Researcher: The target is a bacterial DUF3284 domain-containing protein: MNKETFSFELVDRDKPEIVIKNSLRQIDEATRGYVKGNIEKYDGKIRSYKKNFGLVIPTLQQEVTVDIQKDLGEQNNEDYKYEVFLTVKGLEHYKYRMMFVNHGTLSYPVTIVMNDSLAVEYSGGQMKDIFWIESMKALEELMSRVINSNTMESLIQKLINESLRQEIKN

The starting minibinder is: MRFAVNLNDKLYLFIKEEELEEGKKLIEKFKKEGFEFSSSADFDEEDNEIYIQVLNDPFEVLSFVNR

A model of the two together, with the target as the first chain:
Amino acid sequence: MNKETFSFELVDRDKPEIVIKNSLRQIDEATRGYVKGNIEKYDGKIRSYKKNFGLVIPTLQQEVTVDIQKDLGEQNNEDYKYEVFLTVKGLEHYKYRMMFVNHGTLSYPVTIVMNDSLAVEYSGGQMKDIFWIESMKALEELMSRVINSNTMESLIQKLINESLRQEIKN
Amino acid sequence: MRFAVNLNDKLYLFIKEEELEEGKKLIEKFKKEGFEFSSSADFDEEDNEIYIQVLNDPFEVLSFVNR
């Protein structure tokens, strides 16, 4: 191990959940608060819904549960899981799940399990919904691309329209 | 009890065990309005919730979610 082996420049300063929360503020601002982006701790199982594992019966879709801890080999109790989702003013009991986020104690890399429609656009048409994000900068780039995607813009416009319809009833 | 579009872009109704009777009434109310549900419900052991898919386009149910 040489004296010059290590760098002392701070990288990846912010935790993944803070990076994501900051990125989500774009949604609140752009929609004048009609649609909010949220990130909350998640205690359930993170699932991948891709049909990559064989024959699929059309009337009985088989969902594959991905156990991130077993698949990644992590053994500690510092498993950090988050749900990222949209909520809409006036639609109290409705939410739209964007992604699940999982990382260990070291914060990076981050595992993202992304909504199918968002994942297709983000990956350029690939059949994948799980992404490993190695750095804070890469996570910021991912969030920017997802939030500014055509799929997200179309979705948000529909949600704003419904929120406005609810306001008319008042 | 809540509706959520999940990662697979499908809409589900999630019902806690203590909400089961209210959930049945809500399902019947939505069926009378013409909405369709999957023939079976699933159980989430970790969240202790029953969930059933709404087969209609998620955006068709938005106006009914708060009723």

Modeller: Every structure here, and every gain, loss or lack of change, is computed rather than measured.

Researcher: Should I prioritize a binder with Asn6→Val and Glu46→Tyr?

Modeller: No, predicted binding falls. Position 6 is in the binder's first strand and 46 is in a loop. Neither version has a reliable placement on the target, so contacts cannot explain the drop. The starting design remains the parent, the best so far.

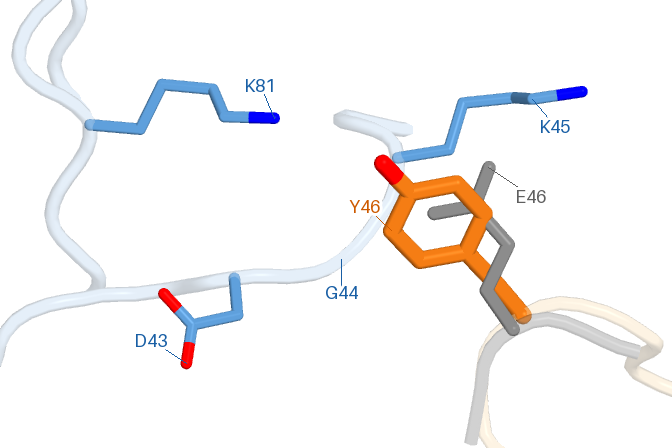
Glu46→Tyr, with the old side chain gray, the new one orange, and target residues including Gly44 and Lys45 blue. Each close-up shows one of several predicted models, with close polar atoms joined by dashes; the description keeps to bonds found in a majority of the models.

Researcher: Does the mutant with Asn8→Phe and Leu62→Lys gain or lose affinity?

Modeller: It loses predicted affinity. The swaps put an aromatic ring in a loop and a charge in the second helix, but how either version docks is uncertain.

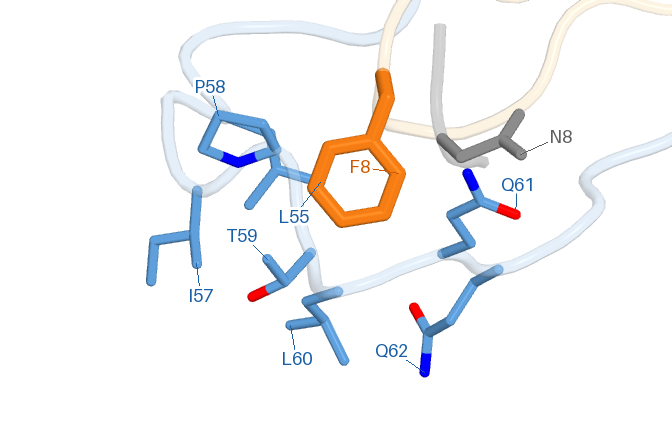
Asn8→Phe, with the old binder laid onto the new pose, and target residues including Leu55, Ile57 and Leu60.

Researcher: Can Ala4→Gln be regarded as beneficial?

Modeller: Yes, the predicted benefit is large. The binder now has a well-defined placement, with Gln4 in its first strand resting against target Lys95. The longer side chain may help seat the strand, though that contact alone hardly explains so large a gain. This becomes the parent.

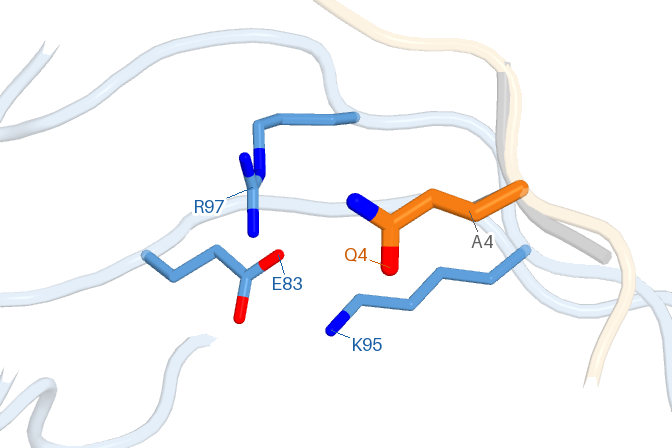
Ala4→Gln with target Glu83, Lys95 and Arg97.

Researcher: Is Val5→Pro with Asn8→Asp worth prioritizing?

Modeller: No, predicted binding falls sharply. In the parent, Val5 lies against target Tyr96 and forms backbone hydrogen bonds with target Lys95 and Arg97, while binder Asn8 rests on target Tyr49. The mutant has no dependable placement. Proline lacks a backbone NH and could disrupt strand pairing, but its effect is not isolated.

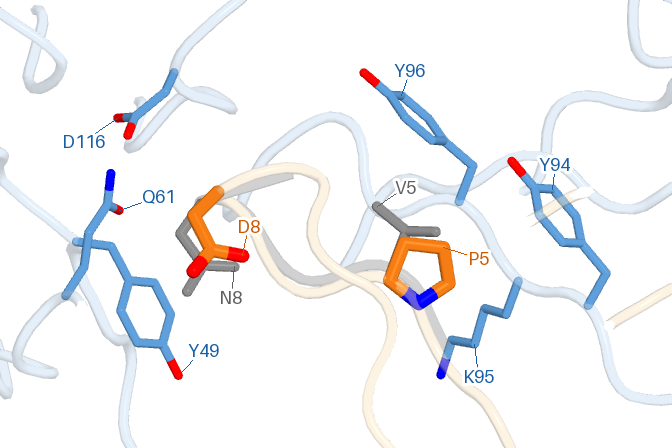
Val5→Pro and Asn8→Asp with target residues including Tyr49, Lys95 and Tyr96.

Researcher: Do Glu46→Trp and Tyr51→Trp raise or lower affinity?

Modeller: They lower computed affinity. Binder Glu46 lies against target Gly44 and Lys45, forming a salt bridge with the lysine and a hydrogen bond to its backbone. Trp46 instead contacts target Asp43 and Gly44, bonding to the Asp43 backbone. Position 51, in the fourth strand, only grazes the target either way. Losing hold of Lys45 may contribute.

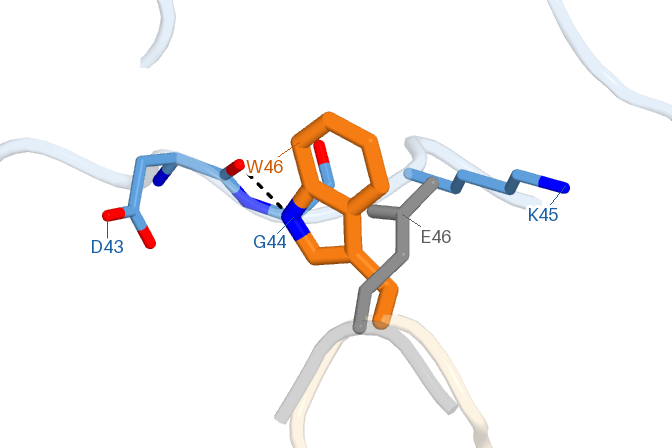
Glu46→Trp with target Asp43, Gly44 and Lys45.

Researcher: Is Glu46→Asp with Phe59→Met beneficial for engaging the target?

Modeller: Yes, it is predicted to help, and both swaps carry forward. Asp46 keeps the packing and the bond to target Lys45's backbone without the salt bridge, suggesting that bridge is dispensable. Met59, in the second helix, retains target Lys158 and Leu159 but gives up Leu155. Elsewhere, binder Asn66 gains a hydrogen bond to target Gln166, and binder Leu62 leaves target Glu162. Neither swap can be credited alone.

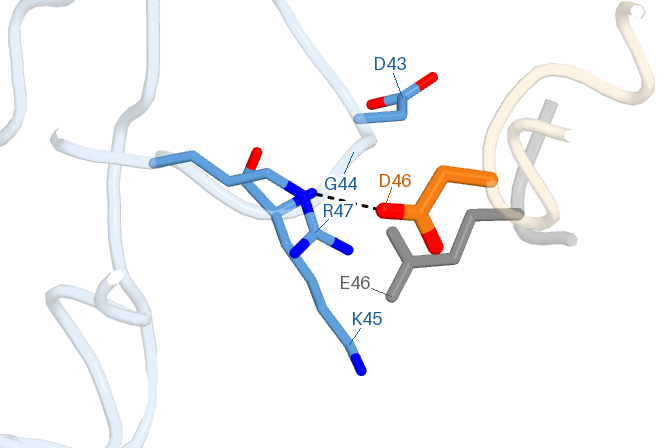
Glu46→Asp with target Asp43, Gly44, Lys45 and Arg47.

Researcher: Should I put Leu11→Phe high on my list?

Modeller: There is no particular reason to; predicted binding is about unchanged. Leu11, in the second strand, has no consistent target contact, whereas Phe11 reaches target Tyr94. The added contact brings no evident advantage, so the parent keeps leucine.

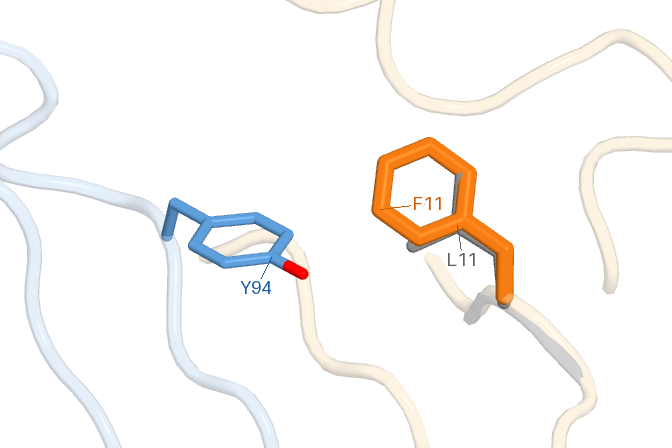
Leu11→Phe with target Tyr94.

Researcher: Explain whether Asn8→Arg gains or loses affinity against the parent.

Modeller: It loses a great deal of predicted affinity. Arg8 still touches target Tyr49 and adds a salt bridge to target Glu63, and nearby binder residues gain hydrogen bonds. However, binder Leu7 loses Tyr49, and binder Asp46 loses target Gly44 and its bond to the Lys45 backbone. Accommodating arginine may disturb both loops more than the new bonds repay.

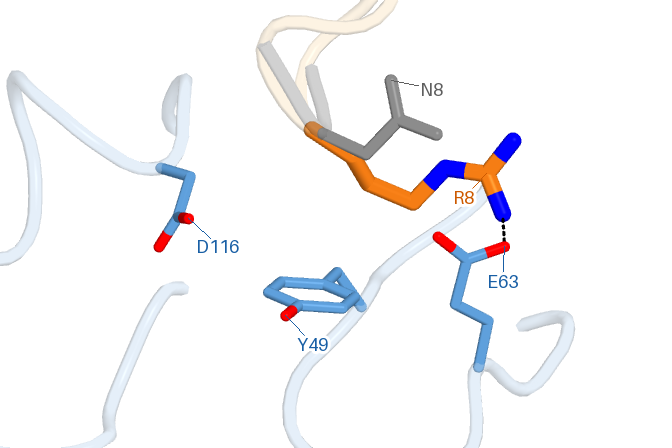
Asn8→Arg with target Tyr49, Glu63 and Asp116.

Researcher: Can Leu62→Gln with Arg67→Leu be considered helpful?

Modeller: No, the pair is predicted to be highly detrimental. Binder position 62 trades target Tyr94 for Glu162. At the binder's end, Leu67 meets target His93 and removes a positive charge near target Lys169, while binder Met59 regains target Leu155. Losing leucine's nonpolar contact with the tyrosine may outweigh those changes, though either swap could be responsible.

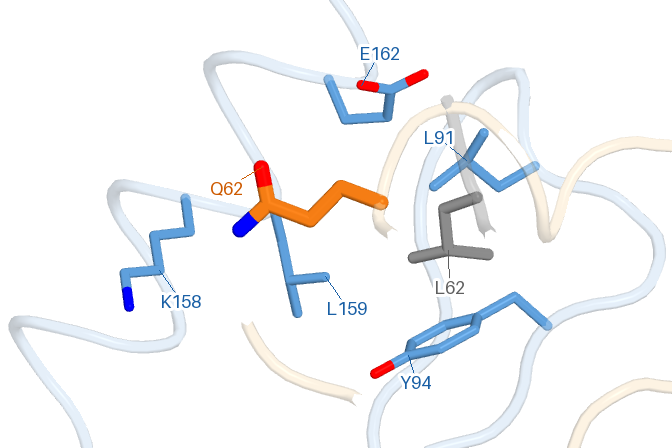
Leu62→Gln with target residues including Leu91, Tyr94 and Glu162.

Researcher: Should I prioritize Val5→Ile with Asp9→Asn?

Modeller: No, expected binding drops steeply, and the docking becomes uncertain. The parent's Asp9, in the second strand, hydrogen-bonds to target Asn115 and Ser117, including the serine's backbone. Neutral asparagine may serve that network less well, or isoleucine may crowd target Tyr94 and Tyr96 where valine fits.

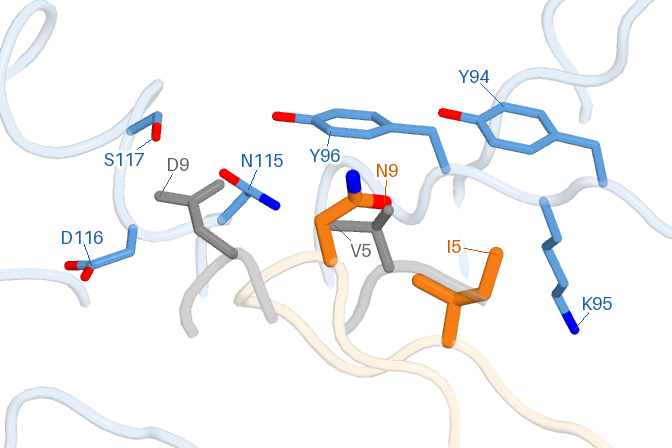
Val5→Ile and Asp9→Asn with target residues including Tyr94, Tyr96, Asn115 and Ser117.

Researcher: Does affinity rise or fall with Gln4→Ile and Asn8→Asp?

Modeller: Modelled affinity falls. Ile4 touches target Arg97 as well as Lys95, and Asp8 stays on target Tyr49. Despite added contacts elsewhere, binder Leu7 loses target Met114, and binder Asp46 loses target Gly44 and its bond to the Lys45 backbone. Those losses may matter, but cannot be assigned to either swap.

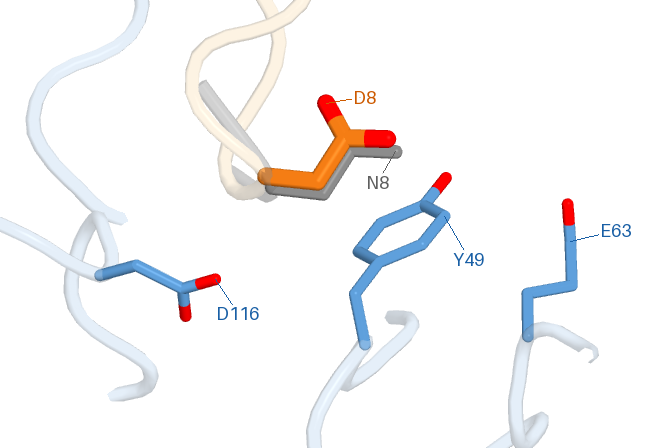
Asn8→Asp with target Tyr49, Glu63 and Asp116.

Researcher: Does Ser63→Ile benefit engagement?

Modeller: No, it is predicted to be detrimental. Ser63, in the second helix, only brushes target Glu162 and Lys169. Ile63 presses against Glu162, and binder Leu62 gains packing, but binder Asn66 loses its hydrogen bond to target Gln166. A bulky nonpolar group may suit this charged patch poorly.

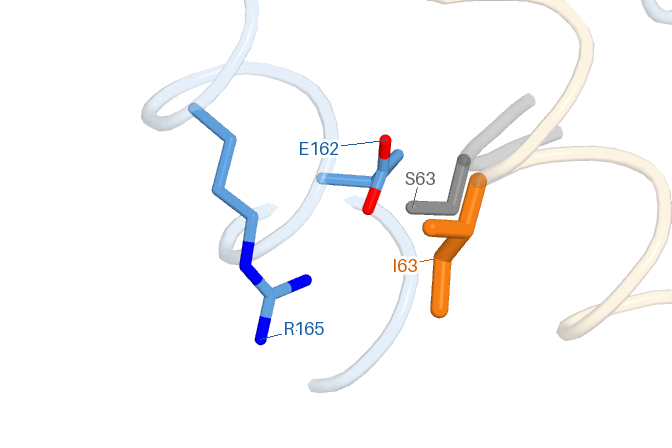
Ser63→Ile with target Glu162 and Arg165.

Researcher: Does Arg67→Glu deserve priority?

Modeller: Not particularly; computed binding stays about the same. A like-charge pairing with target Lys169 becomes a salt bridge, and binder Leu62 picks up target Leu91. Charge pairs may be worth little at a potentially mobile chain end. The parent keeps Arg67.

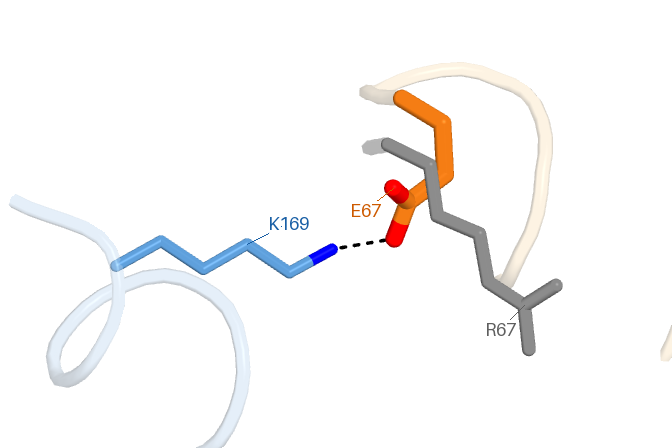
Arg67→Glu with target Lys169.

Researcher: Does the Asn6→Tyr mutant gain or lose affinity?

Modeller: It suffers a large predicted loss. Asn6 makes only glancing contact with target Tyr49, Arg97 and Asn115, yet with tyrosine the binder can no longer be placed reliably. There may be too little room for a ring.

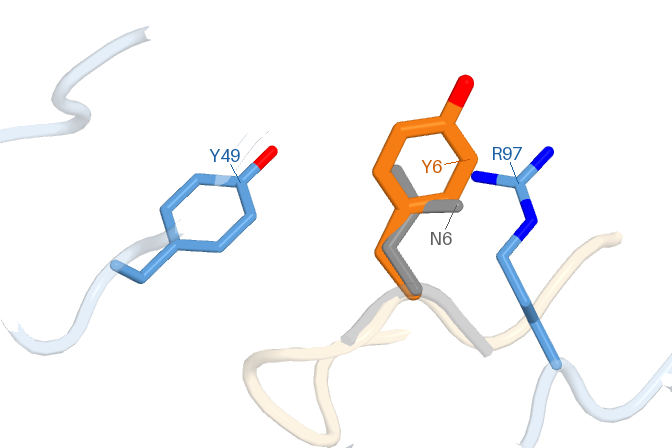
Asn6→Tyr with target Tyr49 and Arg97.

Researcher: Can Val5→Thr be regarded as beneficial?

Modeller: Yes, predicted binding improves. Thr5 preserves valine's packing against target Tyr94 and Tyr96 and its backbone bonds to target Lys95 and Arg97, while adding a hydrogen bond to Tyr94. Binder Leu11 also settles against that tyrosine. Threonine probably works by supplying a hydroxyl in nearly valine's shape. This becomes the parent.

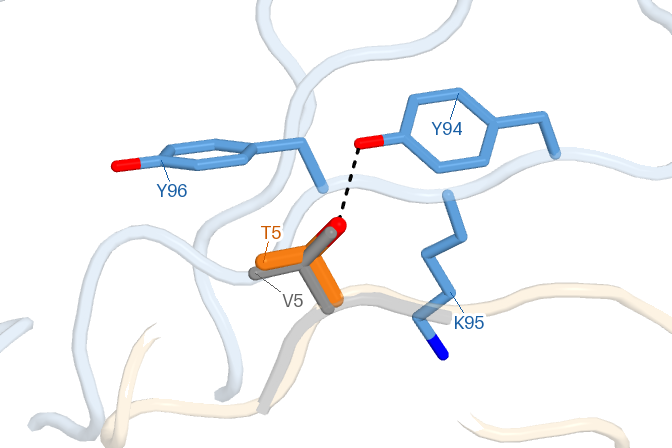
Val5→Thr with target Tyr94, Lys95 and Tyr96.

Researcher: Should I prioritize Phe3→His with Asp9→Leu?

Modeller: No, predicted binding falls a long way, leaving no trustworthy placement. Binder Phe3, in the first strand, pairs through its backbone with target His93 and Lys95. Leucine cannot reproduce Asp9's side-chain hydrogen bonds to target Asn115 and Ser117, a plausible cause, although histidine may contribute too.

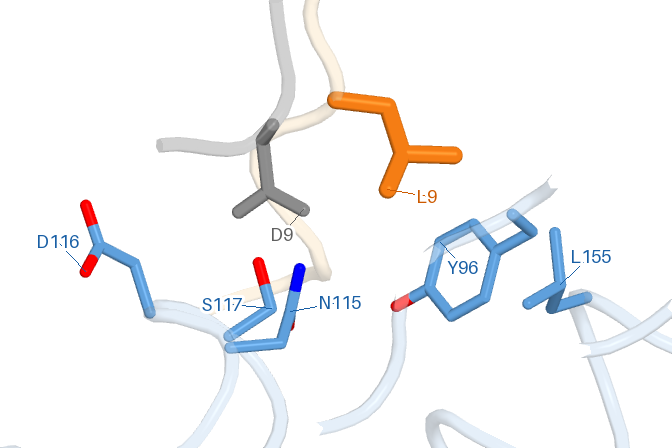
Asp9→Leu, with the mutant laid onto the parent's pose, and target residues including Asn115, Asp116 and Ser117.

Researcher: Which design is best overall?

Modeller: The one carrying Ala4→Gln, Val5→Thr, Glu46→Asp and Phe59→Met, predicted to bind far better than the start: MRFQTNLNDKLYLFIKEEELEEGKKLIEKFKKEGFEFSSSADFDEDDNEIYIQVLNDPMEVLSFVNR

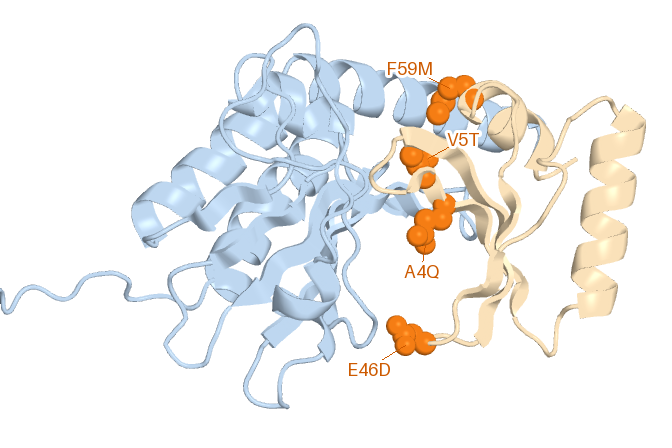
The final complex, with the target pale blue, the binder pale orange, and side chains that differ from the start as orange spheres.

Researcher: What does this target want from a binder?

Modeller: The predictions favor a first strand paired, through the backbone of binder positions 3 and 5, with target His93, Lys95 and Arg97. The clearest side-chain preferences are glutamine at 4, against target Lys95, and threonine at 5, offering compact packing and a hydrogen bond to target Tyr94.

Next to that strand, the favored design nestles Leu7 among target Tyr49, Phe100, Val113 and Met114, and keeps Asn8 on Tyr49 and Asp9 bonded to target Asn115 and Ser117. Binder Asp46 holds the backbone of target Lys45. Nonpolar binder Met59 meets target Lys158 and Leu159, and binder Leu62 meets target Leu91 and Tyr94, while polar binder Ser63 and Asn66 bond to the target helix around Glu162 and Gln166. These preferences are less certain where they rest on paired swaps or contacts alone.

The predictions argue against tyrosine at binder position 6, arginine at 8 and isoleucine at 63. Paired swaps also counsel caution over proline or isoleucine at 5, aromatics at 46, and replacing Asp9 or Leu62. An extra contact or salt bridge does not by itself promise better predicted binding, especially when existing contacts are displaced.